# Varying a minibinder against UPF0102 protein C8D99_101180

The target was UPF0102 protein C8D99_101180, from Synergistales.

Target sequence: MTAEHLERGRRGEEIAAAYLADLGWKILDRNVVFRGGELDVVALSGGELVVVEVRTRSEGWMQRGEESVGPRKLGRLVRAGRRYVEARGWDGPWRIDILSVTLHPGKDASVERFEDVTAGAYLT

Starting binder sequence: MTIEEARKFVEEAREKLERYQELYENGEKVDVDEMEELLEQIFNYIAGLKKMLKTANEEEKKEIEELHMELERIFLEVFRLLALVLQ

Here is the predicted structure of the unmutated complex.
């Protein structure tokens, strides 16, 4: 993992955090790392806990071999989210969102949110 | 695979997704096997787009990246709908 990759990830997460704050969400944790995996952002949207996976891209991301979203990534997110919810003792509803951040040189980033990507499946 | 074939596939995949969404909203049966096949096809096209980068010019690289992002969007939407159908 290169220093440039880490810097893009940090910038993307800063943009994501600002985006979520503008929605009125309360950020509970960032960059959670534990034996069961990692989570980018955990936030509250009203009474629902939301695990937010932040995917940051810029031109050339495919040439750099950056990971695509697919069944394996989603499976890892579900497992990590479940572990987090259990460790926190969260009894309420929760879901997984993906926040796609596209960086543009000299322009504002584009942000797209995919809500509840599992439709509640596998969360319990 | 060519960029034109990938563009055509994206269009076809979007049309299929819209049809599945309409069927689901109307309470009609949605073909699970067809949806699963579509997810597999999307994955195959994503892999093909990655291979095409090796010989793509700069304009083509930009379009390949956009097509890949479109396929990921469709993948997420079909995946979510399939989960709803199976509940």
């Amino acid at each position: 993992m290169t220093a440039e990759h880490l810097e893009r990830g940090r910038r993307g997460e800063e943009i994501a955090a600002a985006y979520l704050a503008d929605l009125g969400w309360k950020i509970l944790d960032r960059n959670v790392v534990f034996r069961g995996g990692e989570l980018d952002v955990v936030a509250l949207s009203g009474g629902e806990l939301v695990v937010v996976e932040v995917r940051t891209r810029s031109e050339g991301w495919m040439q750099r071999g950056e990971e695509s979203v697919g069944p394996r990534k989603l499976g890892r997110l579900v497992r990590a989210g479940r572990r987090y919810v259990e460790a926190r003792g969260w009894d309420g509803p929760w879901r997984i969102d993906i926040l796609s951040v596209t960086l543009h040189p000299g322009k504002d980033a584009s942000v797209e949110r995919f809500e509840d990507v599992t439709a509640g499946a596998y969360l319990t | 695979m060519t960029i034109e074939e990938a563009r055509k596939f994206v269009e076809e995949a979007r049309e299929k997704l819209e049809r599945y969404q309409e069927l689901y909203e109307n309470g009609e049966k949605v073909d699970v096997d067809e949806m699963e096949e579509l997810l597999e096809q999307i994955f195959n096209y994503i892999a093909g787009l990655k291979k095409m980068l090796k010989t793509a010019n700069e304009e083509e690289k930009k379009e390949i990246e956009e097509l890949h992002m479109e396929l990921e969007r469709i993948f997420l939407e079909v995946f979510r709908l399939l989960a709803l159908v199976l509940q």

Every structure and every effect on binding described here was predicted by computation, and none was measured.

## 1. E72→R

The first mutation reversed a charge on the binder's third helix. E72 had formed salt bridges with target R55 and R57, rested against S68 and hydrogen-bonded to the backbone of V69.

The variant ranked lower than the starting design, which remained the parent sequence, the one each new mutation was made on. No reliable pose emerged, but an arginine facing two target arginines would probably be repelled.

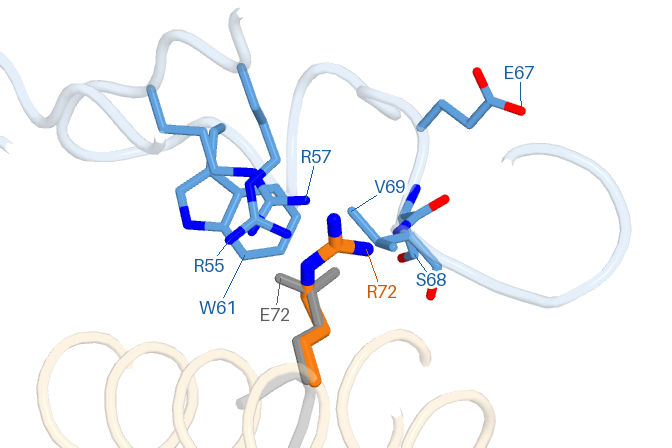
E72→R laid onto the earlier design's pose, with the old side chain gray, the new one orange and target residues, including R55 and R57, blue. Only one of the repeated predictions is pictured each time, with dashes for its possible hydrogen bonds; the text follows the consensus of the predictions, so the two can differ.

## 2. R80→V

Farther along helix 3, binder R80 paired with target D116, hydrogen-bonded to its backbone and lay against V117. This step put valine there.

Predicted affinity was far lower, and the binder could not be placed with confidence. Valine is short and uncharged, so it presumably could replace neither of arginine's polar links.

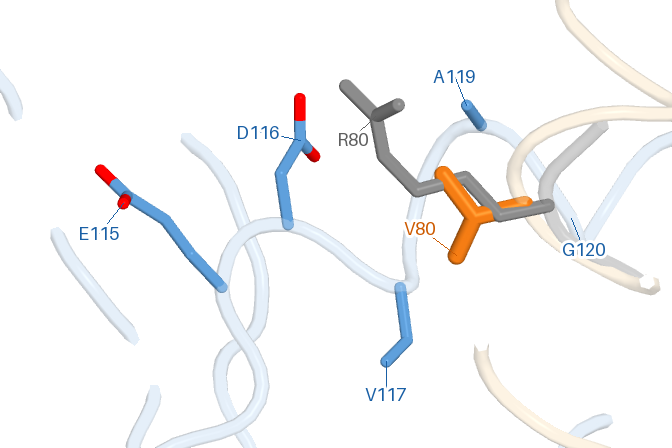
R80→V beside target E115, D116 and V117.

## 3. I64→V

Binder I64, also on helix 3, leaned on target M62. Changing it to valine trimmed away one methyl group.

The variant scored far below the parent sequence and was dropped. With no trustworthy pose, the cause is uncertain, though the contact with M62 may need isoleucine's full length.

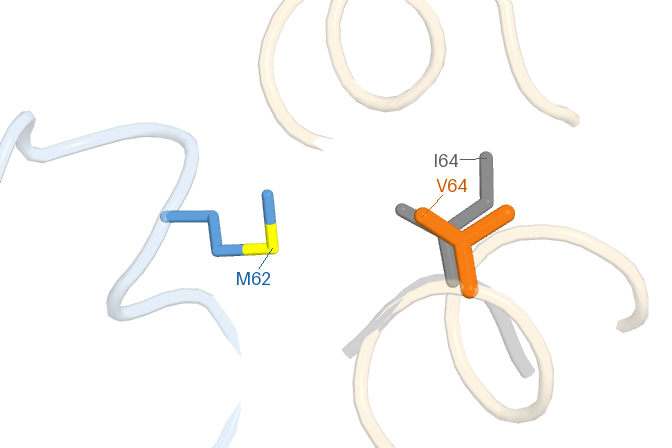
I64→V laid onto the earlier design's pose, next to target M62.

## 4. A83→N

Near the end of helix 3, binder A83 only grazed target T118, A119 and A121. It was replaced with asparagine.

This design was predicted to bind better and became the parent sequence. N83 hydrogen-bonded to target Y122 and the backbone of T118, and sat against A121. An amide can both donate and accept hydrogen bonds, which likely suited a loop offering polar groups that alanine's methyl could not use.

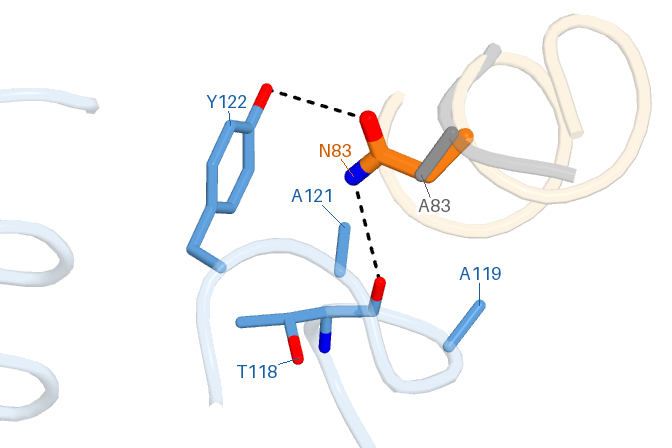
A83→N with target T118, A119, A121 and Y122.

## 5. L76→M

Binder L76, in the middle of helix 3, nestled among target V69, I98, F114 and V117. Methionine took its place in this hydrophobic patch.

The mutation was predicted to destabilize the complex, so leucine stayed. M76 still touched V69, I98 and F114 but lost V117. Leucine's branched shape probably filled the patch better than a slender, flexible chain.

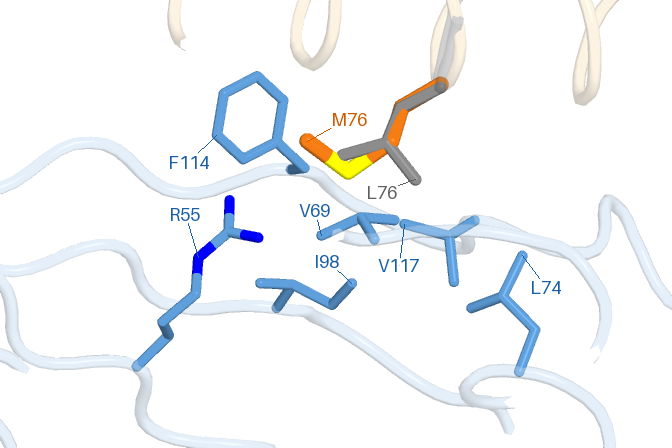
L76→M among target V69, I98, F114 and V117.

## 6. E72→L

This step put leucine at binder position 72, where glutamate bridged target R55 and R57 and contacted S68 and the V69 backbone.

It ranked far lower and yielded no dependable pose. Leucine is close to glutamate in size, but it would presumably leave the target's arginines and that backbone without a polar partner.

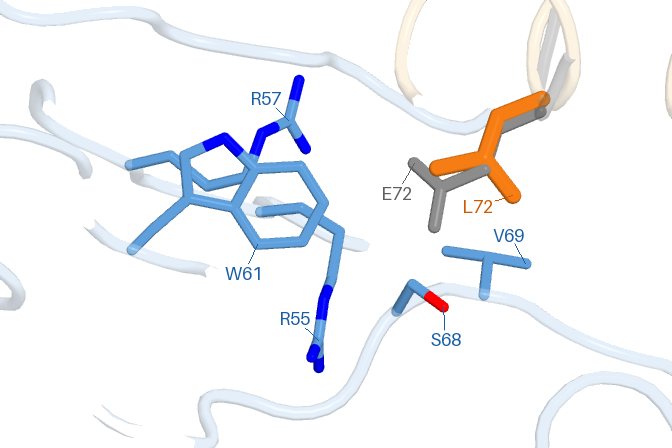
E72→L near target R55, R57, S68 and V69.

## 7. F43→Q

On helix 2, binder F43 lay against target G70 and P71. The mutation exchanged its aromatic ring for glutamine's polar side chain.

The variant scored above the parent sequence and was carried forward. Q43 touched only P71, while binder F79 gained a contact with target T118. Removing the ring may have let the helices settle differently, but the contacts do not clearly explain the gain.

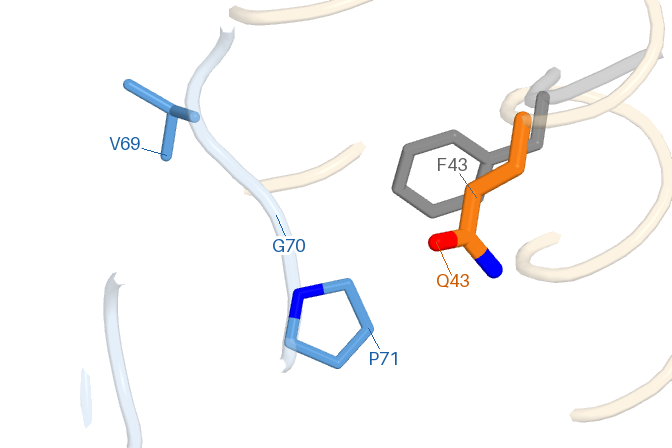
F43→Q beside target V69, G70 and P71.

## 8. R73→Q

Glutamine was next tried at binder R73, a helix 3 residue that formed a salt bridge with target E112 and rested on F114.

The design was predicted to bind far worse, and arginine was retained. Q73 kept both partners, but its link to E112 became a hydrogen bond from a neutral side chain. Binder R80 picked up target V117, while binder F79 lost T118 and N83 lost its bond to Y122. The likely lesson is that E112 favors a positively charged partner.

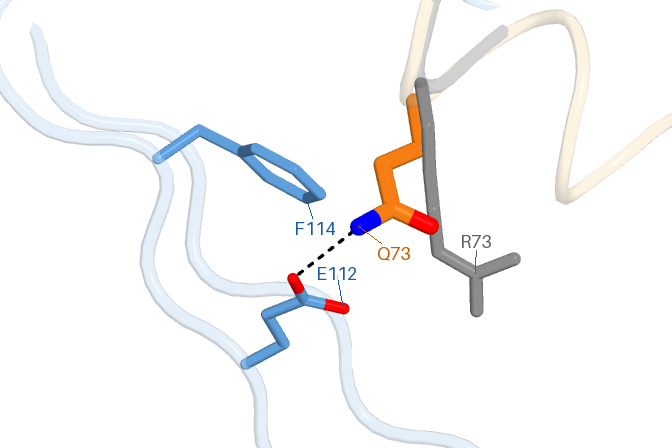
R73→Q with target E112 and F114.

## 9. F79→I

Binder F79 reached from helix 3 to target L74 and T118. It was changed to isoleucine, which is smaller and branches near the backbone.

Predicted affinity was lower, and the mutation was set aside. I79 touched target V117 in place of both former partners. Binder N83 gained a bond to the target's D116 backbone but left A121, binder R80 lost its own bond to that backbone, and binder E72 came away from S68. The broad ring seemed to help seat this whole stretch of helix.

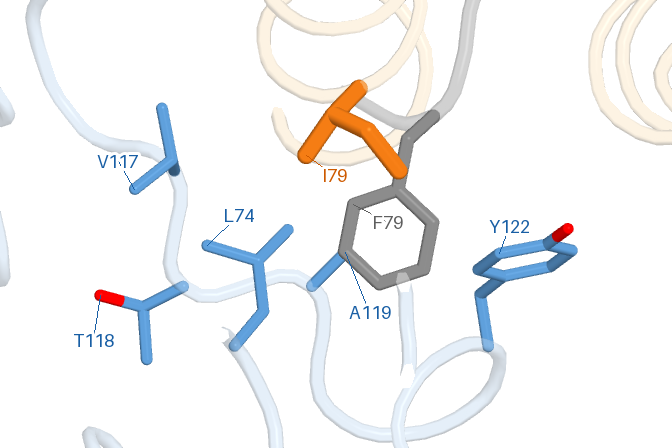
F79→I among target L74, V117 and T118.

## 10. L53→Y

In the parent sequence, binder L53 on helix 2 touched only target M62. This step substituted tyrosine.

The result ranked far higher and became the new parent sequence. Y53 lay against both M62 and Q63 and hydrogen-bonded to the Q63 backbone. Tyrosine probably suited the spot because its ring extended the nonpolar contact while its hydroxyl offered a polar link.

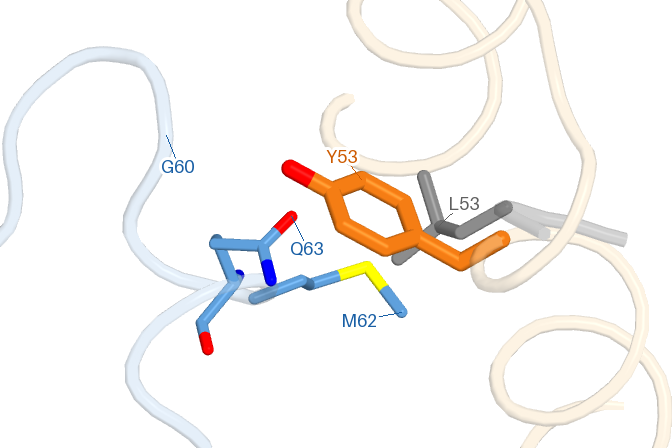
L53→Y beside target G60, M62 and Q63.

## 11. E72→Q

Binder E72 still paired with target R55 and R57, touched S68 and V69, and bonded to the V69 backbone. Glutamine preserved its shape while removing its charge.

The variant scored far below the parent sequence. Q72 held on to V69, backbone bond included, but made neither salt bridge. Binder Y53 also lost its bond to target Q63, and binder E65 lost its hold on G60. So close a substitution points to the negative charge as the feature that mattered.

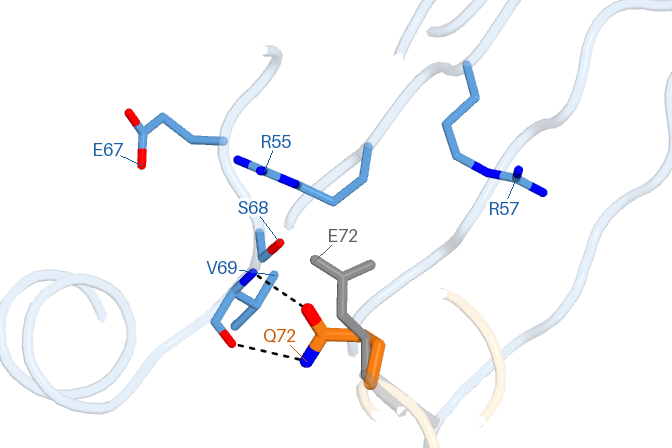
E72→Q near target R55, R57, S68 and V69.

## 12. Y53→A

Binder Y53, which covered target M62 and Q63 and bonded to the latter's backbone, was cut back to alanine.

This was predicted to destabilize the complex greatly, so tyrosine stayed. A53 still touched M62 and bonded to Q63 through its own backbone. Nearby, binder E65 lost its bond to the target's M62 backbone, and binder M69 parted from W61. A large side chain here apparently helped brace the surrounding contacts.

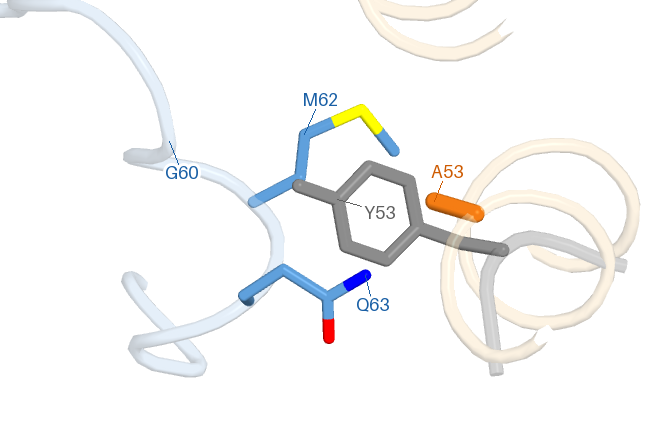
Y53→A with target G60, M62 and Q63.

## 13. R80→M

Binder R80 now hydrogen-bonded to the backbones of target E115 and D116 and touched A119. Methionine offered much of its length without the charged tip.

The design ranked far lower and was not kept. M80 contacted only target V117, while binder F79 lost T118 and N83 lost its bond to Y122. Together with the valine result, this suggests that nonpolar side chains, short or long, could not replace arginine's polar links.

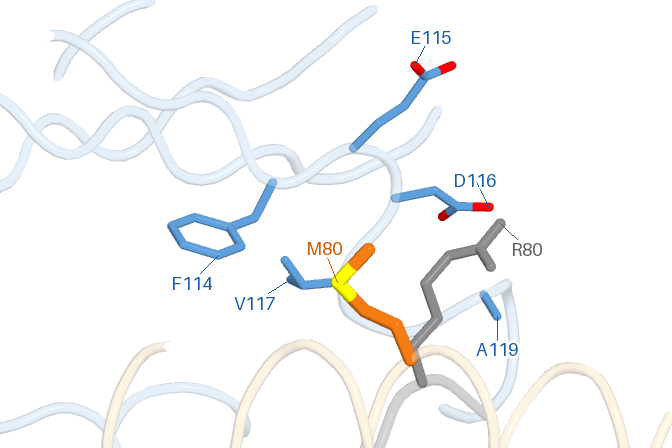
R80→M near target E115, D116, V117 and A119.

## 14. M69→W

Binder M69, on helix 3, rested against target W61. The mutation installed a much bulkier tryptophan.

The variant was predicted to bind worse, leaving the parent sequence unchanged. W69 touched target R57 and S100 as well as W61, and binder R80 lost target A119. The contacts alone do not explain the drop, although the large ring may have crowded R57, a partner of binder E72.

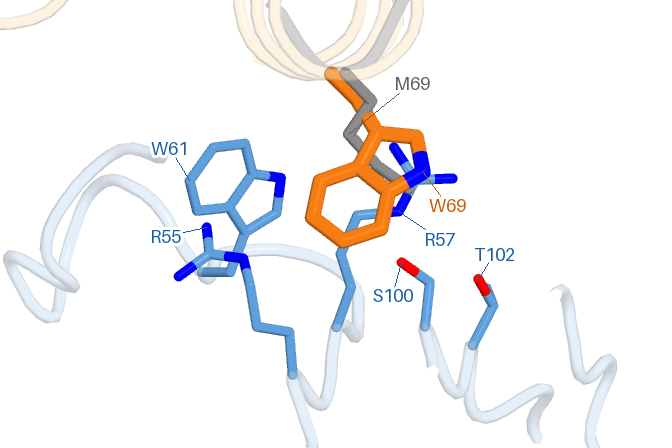
M69→W among target R57, W61 and S100.

## 15. E72→R

The charge reversal from step 1 was repeated on the current parent sequence, where binder E72 engaged target R55, R57, S68 and V69.

Predicted affinity was far lower, and again the binder's placement was uncertain. The mutations gained elsewhere evidently could not make up for a positive charge facing the target's arginine pair.

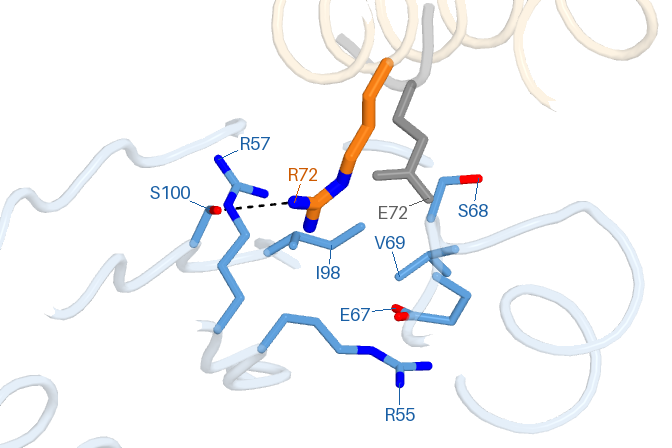
E72→R beside target R55, R57, S68 and V69.

## 16. L76→Y

Binder L76 was by now surrounded by target V69, L74, I98, F114 and V117. Tyrosine brought a larger, polar-tipped side chain to this patch.

It scored far below the parent sequence. Y76 kept V69, I98 and F114 but lost L74 and V117, and binder E72 lost its salt bridge to target R55 and its contacts with V69. As with methionine, the shape probably fitted poorly, this time enough to disturb a neighbor.

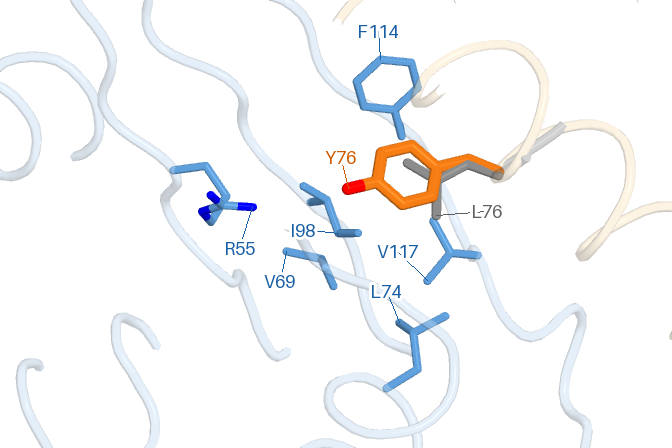
L76→Y among target R55, V69, L74, I98, F114 and V117.

## The final design

The best design was the one from step 10, which combined F43→Q, L53→Y and A83→N. It ranked far higher than the start, and its interface was predicted with confidence.

Final binder sequence: MTIEEARKFVEEAREKLERYQELYENGEKVDVDEMEELLEQIQNYIAGLKKMYKTANEEEKKEIEELHMELERIFLEVFRLLNLVLQ

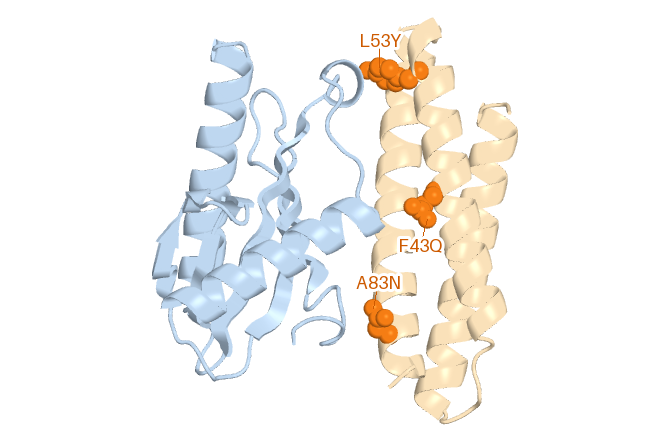
The whole final complex, with the target pale blue, the binder pale orange and the side chains that differ from the start as orange spheres.

## What this target wants from a binder

The predictions favored a third helix with well-placed charges: glutamate at binder position 72 for target R55 and R57, arginine at 73 for E112, and arginine at 80 for the backbone around D116. Its hydrophobic side chains did best with particular shapes: isoleucine at 64 against target M62, methionine at 69 against W61, leucine at 76 in the patch around I98 and F114, and phenylalanine at 79 against L74.

Around that core, they favored tyrosine at binder position 53 for target M62 and Q63, asparagine at 83 for the loop from T118 to Y122, and, for less clear reasons, glutamine over phenylalanine at 43. They argued against neutralizing any of the three charges, reversing the one at 72, shrinking 53, 64 or 79, or putting a large ring at 69 or 76.